Substitutions in an antibody Fv against a KH domain-containing protein

The target was a KH domain-containing protein from unclassified Caldilineaceae: MSKHDVDSTIDRIGQLVTWVASTLAQHPDDVEVEAHQYDQDLEFNLLVHQEDMKFIIGRNGDNIRALRALVKASSTNPHAHVALHVDSWQEIGDGLTPTERGQDGQA

The starting Fv was: VH: EVQLLESGGGLVQPGGSLRLSCAASGFTIRNSDMSWVRQAPGKGLEWVSAISAMRGRTYYADSVKGRFTISRDNSKNTLYLQMNSLRAEDTAVYYCAKFDSRYRALDFWGQGTLVTVSS VL: DIVMTQSPDSLAVSLGERATINCKSSQSLLLSESGKNALAWYQQKPGQPPKLLIYWASTRASGVPDRFSGSGSGTDFTLTISSLQAEDVAVYYCQQGVNRLLTFGQGTKVEIK

This is the structural model for those sequences.
Amino acid sequence: MSKHDVDSTIDRIGQLVTWVASTLAQHPDDVEVEAHQYDQDLEFNLLVHQEDMKFIIGRNGDNIRALRALVKASSTNPHAHVALHVDSWQEIGDGLTPTERGQDGQA
Amino acid sequence: EVQLLESGGGLVQPGGSLRLSCAASGFTIRNSDMSWVRQAPGKGLEWVSAISAMRGRTYYADSVKGRFTISRDNSKNTLYLQMNSLRAEDTAVYYCAKFDSRYRALDFWGQGTLVTVSS
Amino acid sequence: DIVMTQSPDSLAVSLGERATINCKSSQSLLLSESGKNALAWYQQKPGQPPKLLIYWASTRASGVPDRFSGSGSGTDFTLTISSLQAEDVAVYYCQQGVNRLLTFGQGTKVEIK
């Protein structure tokens, strides 16, 4: 698989995960996605606000199971494994910490 | 193999400006949170700034907020730190580091570049 | 901010003997959902950048020798070097990863006695 095809796949899946998680979250601005590549395999790590974990997982795991299915289906390489993990950041204080939320880094 | 190579350090007068660069290889910089961490001579490590992976949100320590700007150029796979209004207390070695949320740790570091702010 | 405090500030240990470094955080580093402690240890040899040794309090990073081990939970953590080697002369830092504002301990210098 070419580097361009892998990067394109990462971008498409990352956008899908971001959009779905932001829609489910009460704190959509805290949604972040990392991607990791191992040979042909892809691993996405979704981070959300700690209060949003229950909404990402859903009752009986219904939401996370559906999201994982969509992520897997979005890969076009039949020899690649694609995984999604979910984690959360804990809040510090009452939100007045100067480094908790920055400006958008698109400078 | 992951490598990070900082450049752009040097001697600058107080109130001056400097831009640091960090060329990344072995991974795509947009896919990971990236940080700048500094170390004043003979002192410990201080986190300075970060840019988040795919969302590209920026975060700053209080000591540099409003004076420093983190950014990246994904086409060059390069991270930047624009430092304005430099002060003597900004004198440090500045490290570029890759954050991995799966470990909650900085798993790869560059060699650092020295910034000296002196009259 | 989460304050990380290391002890001692420096120690000298004979070759082959055990070195013990303590790290204390002002808040619990235990992540309730995963049950993991968001604590990392770094080694910084003279003239070199820091290198990740331990993450999740007790998991060794790739390529780190077995003589390095981490332990602890909540607010109290320990890095142990079971049999000090000459190449282990360095400053060691702990770091919390509970939130985006990463903070480090002040460092512990380890030397050969």

The site centred on a largely acidic strand running from target Glu32 to Tyr38, flanked by the helix bearing Asp7, Ile10 and Asp11 and by further strands leading into the Trp89 loop. Antibody residues are marked heavy or light and numbered sequentially along each chain; unmarked residues belong to the target. Nothing was measured in the lab, and all structures and outcomes were computed predictions.

The first trial, heavy Y59I + heavy S101A, left predicted binding about the same. In CDR-H2, heavy Tyr59 had hydrogen-bonded to Glu32, whereas isoleucine only grazed Ile92. In CDR-H3, alanine gave up the serine's side-chain hydrogen bonds to Glu34 and Asn45 but kept the backbone bond to Glu34. The pose shifted, perhaps compensating, and the starting design remained the current lead.

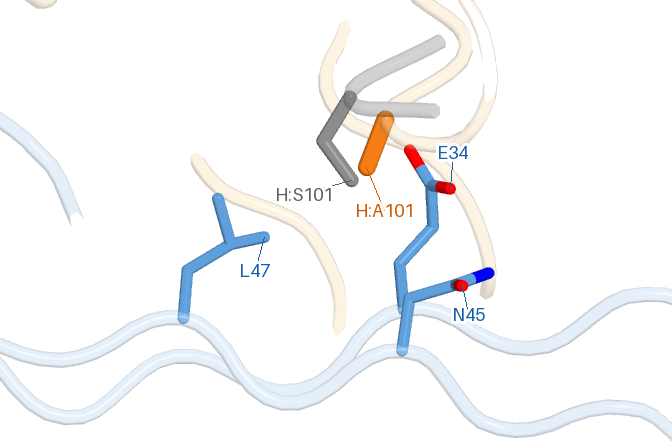
Heavy S101A is shown with the old side chain gray, the new one orange, and target Glu34, Asn45 and Leu47 blue. Here and below, any dashes link polar atoms that lie close in one sampled model; the description keeps to bonds found in a majority of the models.

Heavy Y59T alone also made no appreciable difference in silico. Threonine lost the Glu32 hydrogen bond and found no lasting partner, while the pose moved and heavy Arg57 gained a salt bridge to Asp30. The tyrosine seemed dispensable, though it stayed in the current lead.

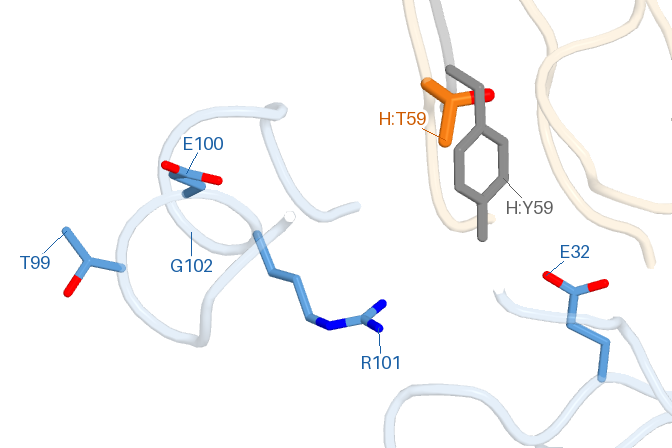
Heavy Y59T is shown with target Glu32 and Thr99 to Gly102.

Heavy D100H, in CDR-H3, was predicted to improve binding. The aspartate had held a negative charge close to Glu34; histidine instead lay against His36 and hydrogen-bonded to Tyr38, and heavy Lys98 gained a bond to His36. Relief of repulsion and a well-placed polar ring probably both helped. This variant became the current lead.

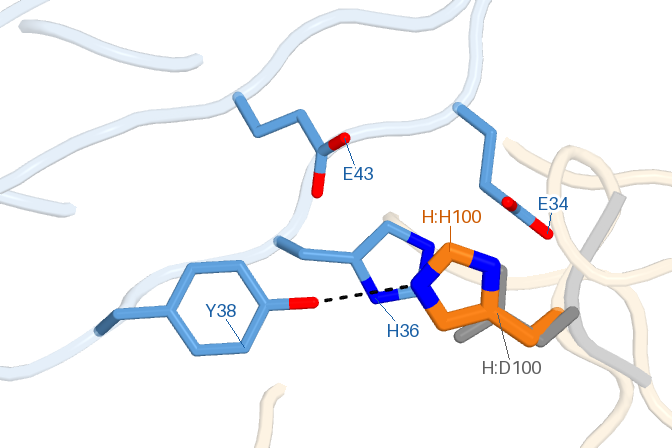
Heavy D100H is shown with target Glu34, His36, Tyr38 and Glu43.

Heavy S101G + heavy R104G underperformed the current lead in silico. Heavy Gly101 retained just the backbone bond to Glu34. Heavy Arg104 had formed a salt bridge with Asp87, bonded to the Ser88 backbone and rested against Trp89, and glycine replaced none of this. The glycines may also have loosened CDR-H3, but their separate effects were not resolved.

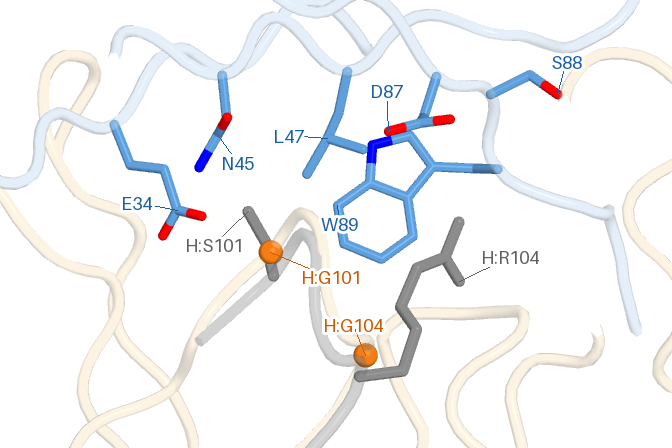
Heavy S101G + heavy R104G is shown with target Glu34, Asn45, Asp87, Ser88 and Trp89.

With heavy Y59A + heavy F99Y, the Fv was less likely to bind, by the model. Alanine lost the contact that heavy Tyr59 now made with Pro98. Heavy Phe99 had leaned on Trp89, but its tyrosine replacement merely brushed Glu34 and His36, and in the shifted pose heavy Arg104 also left Trp89. Since other replacements of heavy Tyr59 had been tolerated, disturbed packing around Trp89 was the likelier cause.

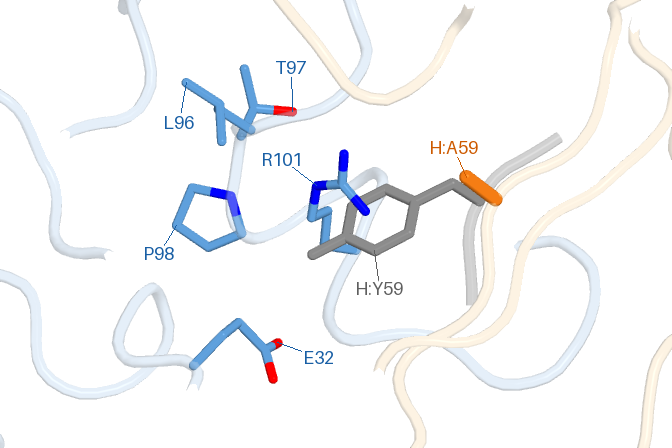
Heavy Y59A is shown with target Glu32, Leu96, Thr97 and Pro98.

The next trial, heavy D33Q + light L30F, was neutral by the model and was not kept. Glutamine removed a negative charge beside Glu34, but the backbone hydrogen bond to that residue went too. Light Phe30 lost the leucine's backbone bond to Gln90. These losses may have cancelled any electrostatic benefit.

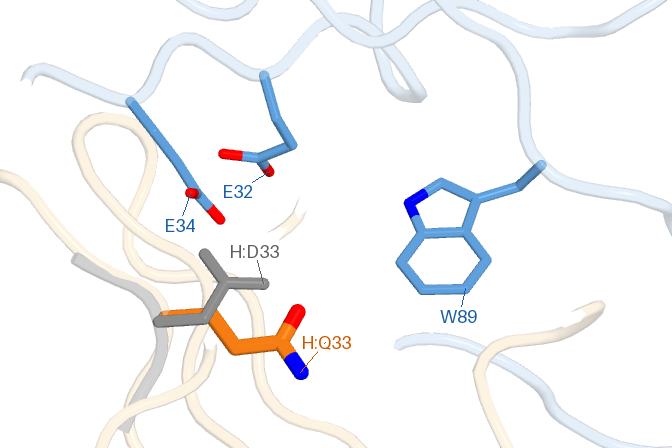
Heavy D33Q is shown with target Glu32, Glu34 and Trp89.

Heavy R55N + light R100W roughly matched the current lead in silico without replacing it. Heavy Asn55 kept the arginine's bond to the Val31 backbone, lost Pro28 and Glu32, and gained a backbone bond to Arg101. In CDR-L3, light Arg100 had lain against Trp89, and tryptophan covered Glu32 and Leu96 as well. The broader packing perhaps offset lost hydrogen bonds.

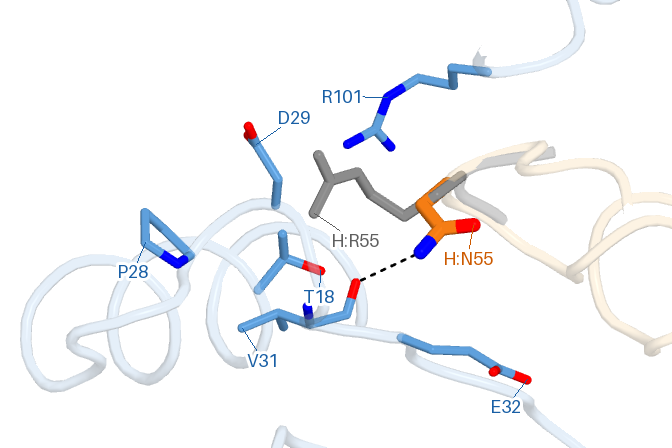
Heavy R55N is shown with target Pro28, Val31, Glu32 and Arg101.

Heavy S52N + light R100Y was predicted to impair binding. Asparagine touched Glu32 but no longer hydrogen-bonded to it as the serine had. Light Tyr100 only skimmed Trp89 and Thr97, and light Val98 lost its packing against Gln90. Either substitution could have been responsible.

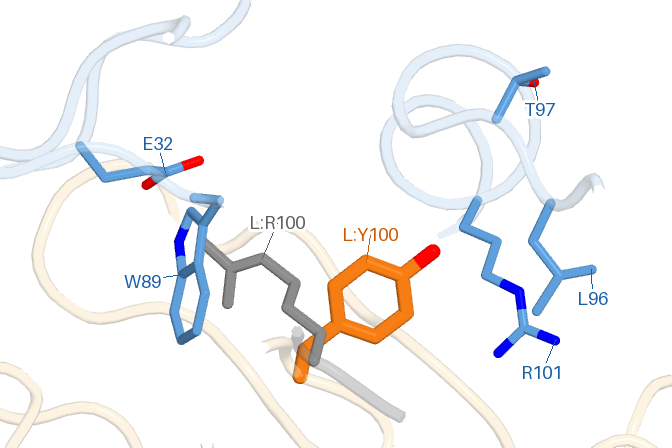
Light R100Y is shown with target Glu32, Trp89, Leu96 and Thr97.

Light N99H + light R100F underperformed in silico as well. Where light Asn99 had made only glancing contacts, histidine settled against Ile92 and Leu96, and phenylalanine kept the arginine's Trp89 contact while adding Leu96. Heavy Ser101 lost its bond to Asn45, but that had also happened in neutral trials, so the contacts did not explain the result.

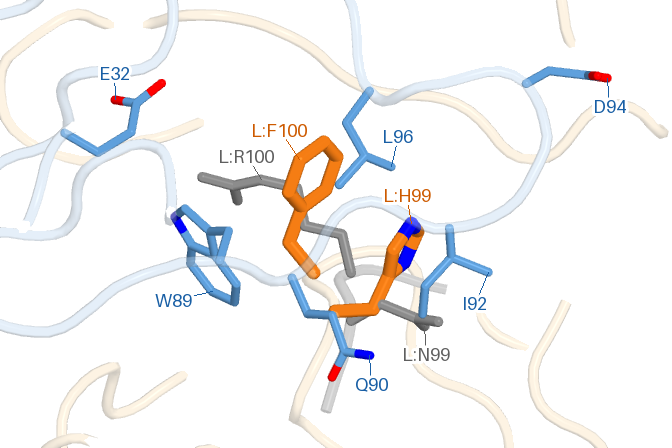
Light N99H + light R100F is shown with target Trp89, Gln90, Ile92 and Leu96.

Heavy H100E made binding less likely, by the model. Glutamate hydrogen-bonded to His36, but it gave up the ring packing and the Tyr38 bond and put a negative charge back beside Glu34. Both acids had now fared worse than histidine, supporting the inference that a carboxylate suited this spot poorly.

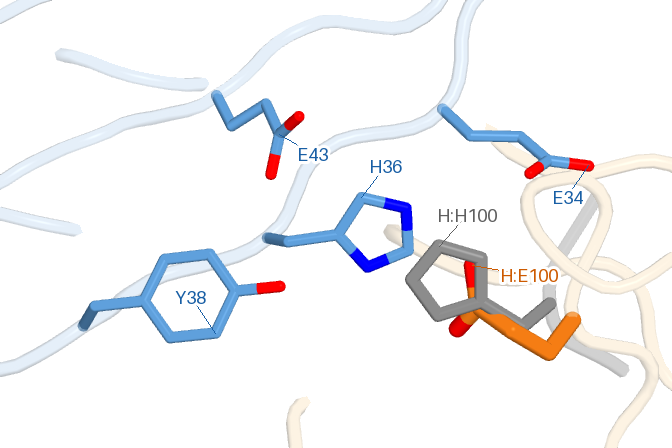
Heavy H100E is shown with target Glu34, His36, Tyr38 and Glu43.

Heavy G56S + heavy S101R was predicted to impair binding severely. Heavy Ser56, like the glycine before it, scarcely reached the target's C-terminal tail. Heavy Arg101 traded the serine's side-chain bonds for bonds to the Glu32 and Asn45 backbones and pressed against Glu32, Glu34 and Leu47. Those contacts did not account for so large a drop. Arginine may have crowded the centre of the interface, or CDR-H2 may have needed its flexible glycine.

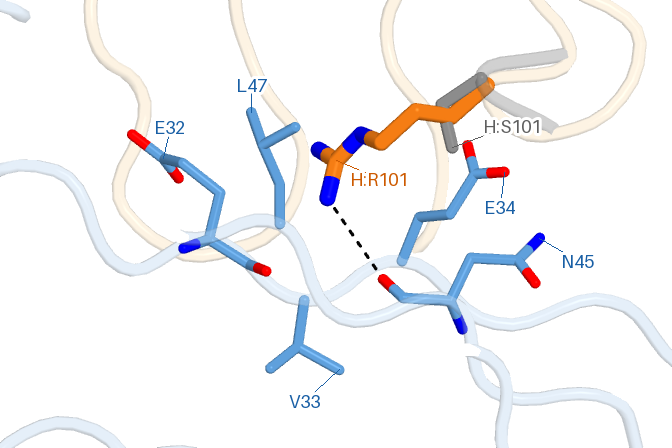
Heavy S101R is shown with target Glu32, Glu34, Asn45 and Leu47.

Heavy R102Y left the prediction essentially unchanged and was not carried forward. The arginine's salt bridge to Glu43 disappeared, while tyrosine stayed against His85 and added Asn45. Aromatic packing apparently could stand in for this ion pair.

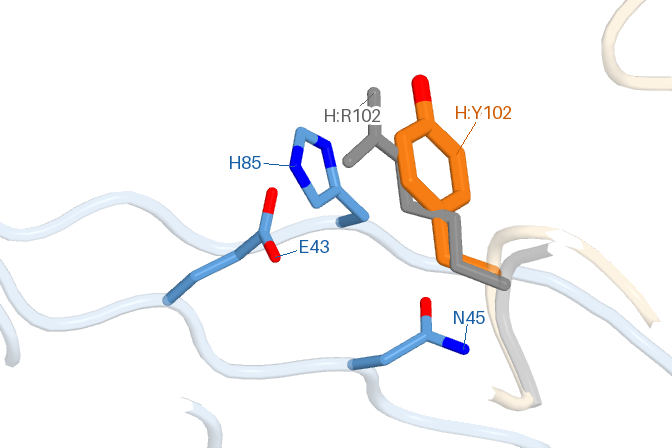
Heavy R102Y is shown with target Glu43, Asn45 and His85.

Light N99R + light R100W underperformed the current lead in silico. Light Arg99 replaced marginal contacts with a salt bridge to Asp94, and light Trp100 maintained contact with Trp89, but heavy Phe99 came away from that target residue. The same tryptophan had been tolerated in another pairing, and both trials replacing light Asn99 had fared worse, which cast suspicion on that position without isolating it.

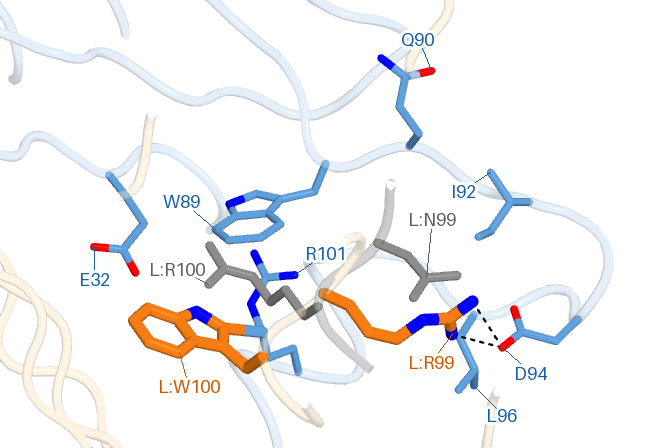
Light N99R + light R100W is shown with target Trp89, Gln90, Ile92 and Asp94.

With light S32E + light L101S, predicted binding held level and the current lead stood. Light Glu32 made a backbone hydrogen bond to Gln90, which the serine had hardly reached, while light Ser101 lost the leucine's hydrophobic contact with Leu96. The gain and loss may have balanced, or neither mattered much.

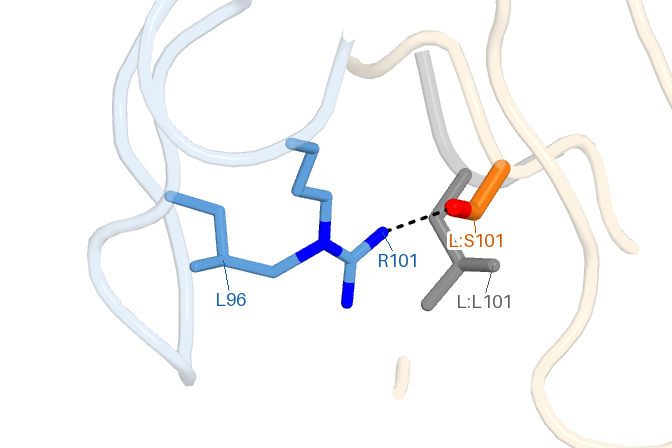
Light L101S is shown with target Leu96 and Arg101.

Heavy R104Y made the Fv far less likely to bind, by the model. Tyrosine preserved the bond to the Ser88 backbone and lay against Leu47 and Asp87, but the Asp87 salt bridge and the Trp89 packing were gone. Together with the earlier glycine variant, this suggested that the position needed arginine's ability to pair with an acid while lying along an aromatic ring.

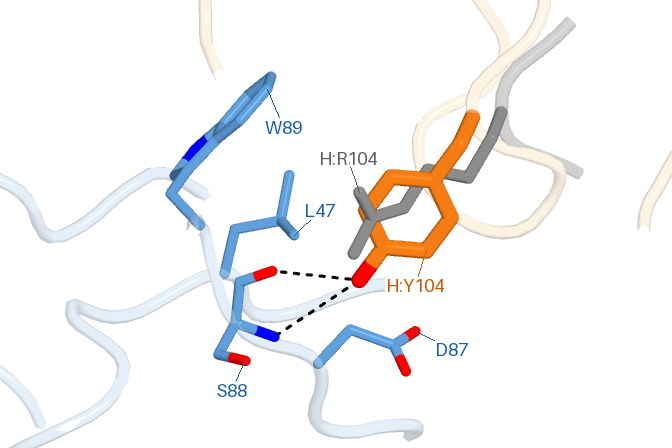
Heavy R104Y is shown with target Leu47, Asp87, Ser88 and Trp89.

Heavy R30Y + heavy N31F, in CDR-H1, was predicted to improve binding. Heavy Tyr30 surrendered the arginine's salt bridge to Asp11 and made only faint contacts. Heavy Phe31 kept the asparagine's backbone bond to Ala35 and laid its ring against Asp7, Ile10 and Asp11, while heavy Thr28 gained packing against Asp7. Covering this helix face plausibly outweighed the lost ion pair, although neither substitution was tested alone. Both were kept.

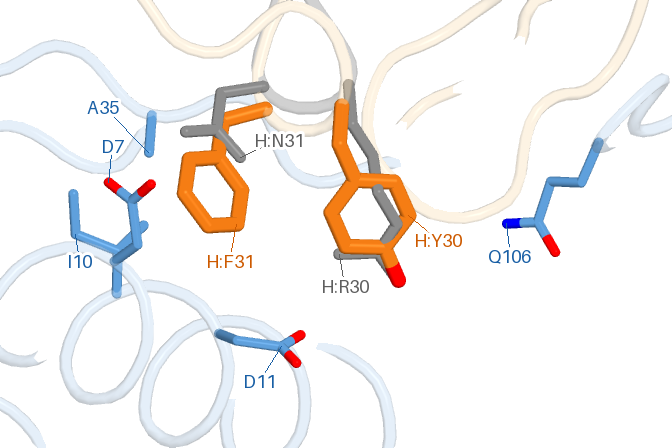
Heavy R30Y + heavy N31F is shown with target Asp7, Ile10, Asp11 and Ala35.

The best design overall carried heavy R30Y + heavy N31F + heavy D100H and outperformed the start in silico, with a confidently predicted interface: VH: EVQLLESGGGLVQPGGSLRLSCAASGFTIYFSDMSWVRQAPGKGLEWVSAISAMRGRTYYADSVKGRFTISRDNSKNTLYLQMNSLRAEDTAVYYCAKFHSRYRALDFWGQGTLVTVSS VL: DIVMTQSPDSLAVSLGERATINCKSSQSLLLSESGKNALAWYQQKPGQPPKLLIYWASTRASGVPDRFSGSGSGTDFTLTISSLQAEDVAVYYCQQGVNRLLTFGQGTKVEIK

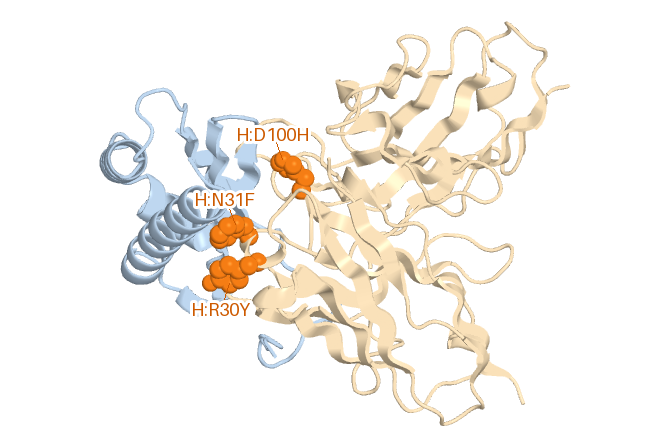
The final complex is shown with the target pale blue, the Fv pale orange and the side chains that differ from the start as orange spheres.

The predictions favored an interface built around CDR-H3, with histidine at heavy 100 against His36 and Tyr38, and arginine at heavy 104 spanning Asp87 and Trp89. On the weaker evidence of paired substitutions, they also favored aromatics at heavy 30 and 31, the latter covering the helix at Ile10, along with phenylalanine at heavy 99 against Trp89, serine or alanine at heavy 101, and the original asparagine at light 99. Heavy 59 and 102 were more forgiving. The predictions disfavored an acid at heavy 100, the loss of heavy Arg104 and, more tentatively, bulk at heavy 101 or anything that pulled CDR-H3 off Trp89. No pairing with an aromatic at light 100 improved predicted binding, even when it added contacts.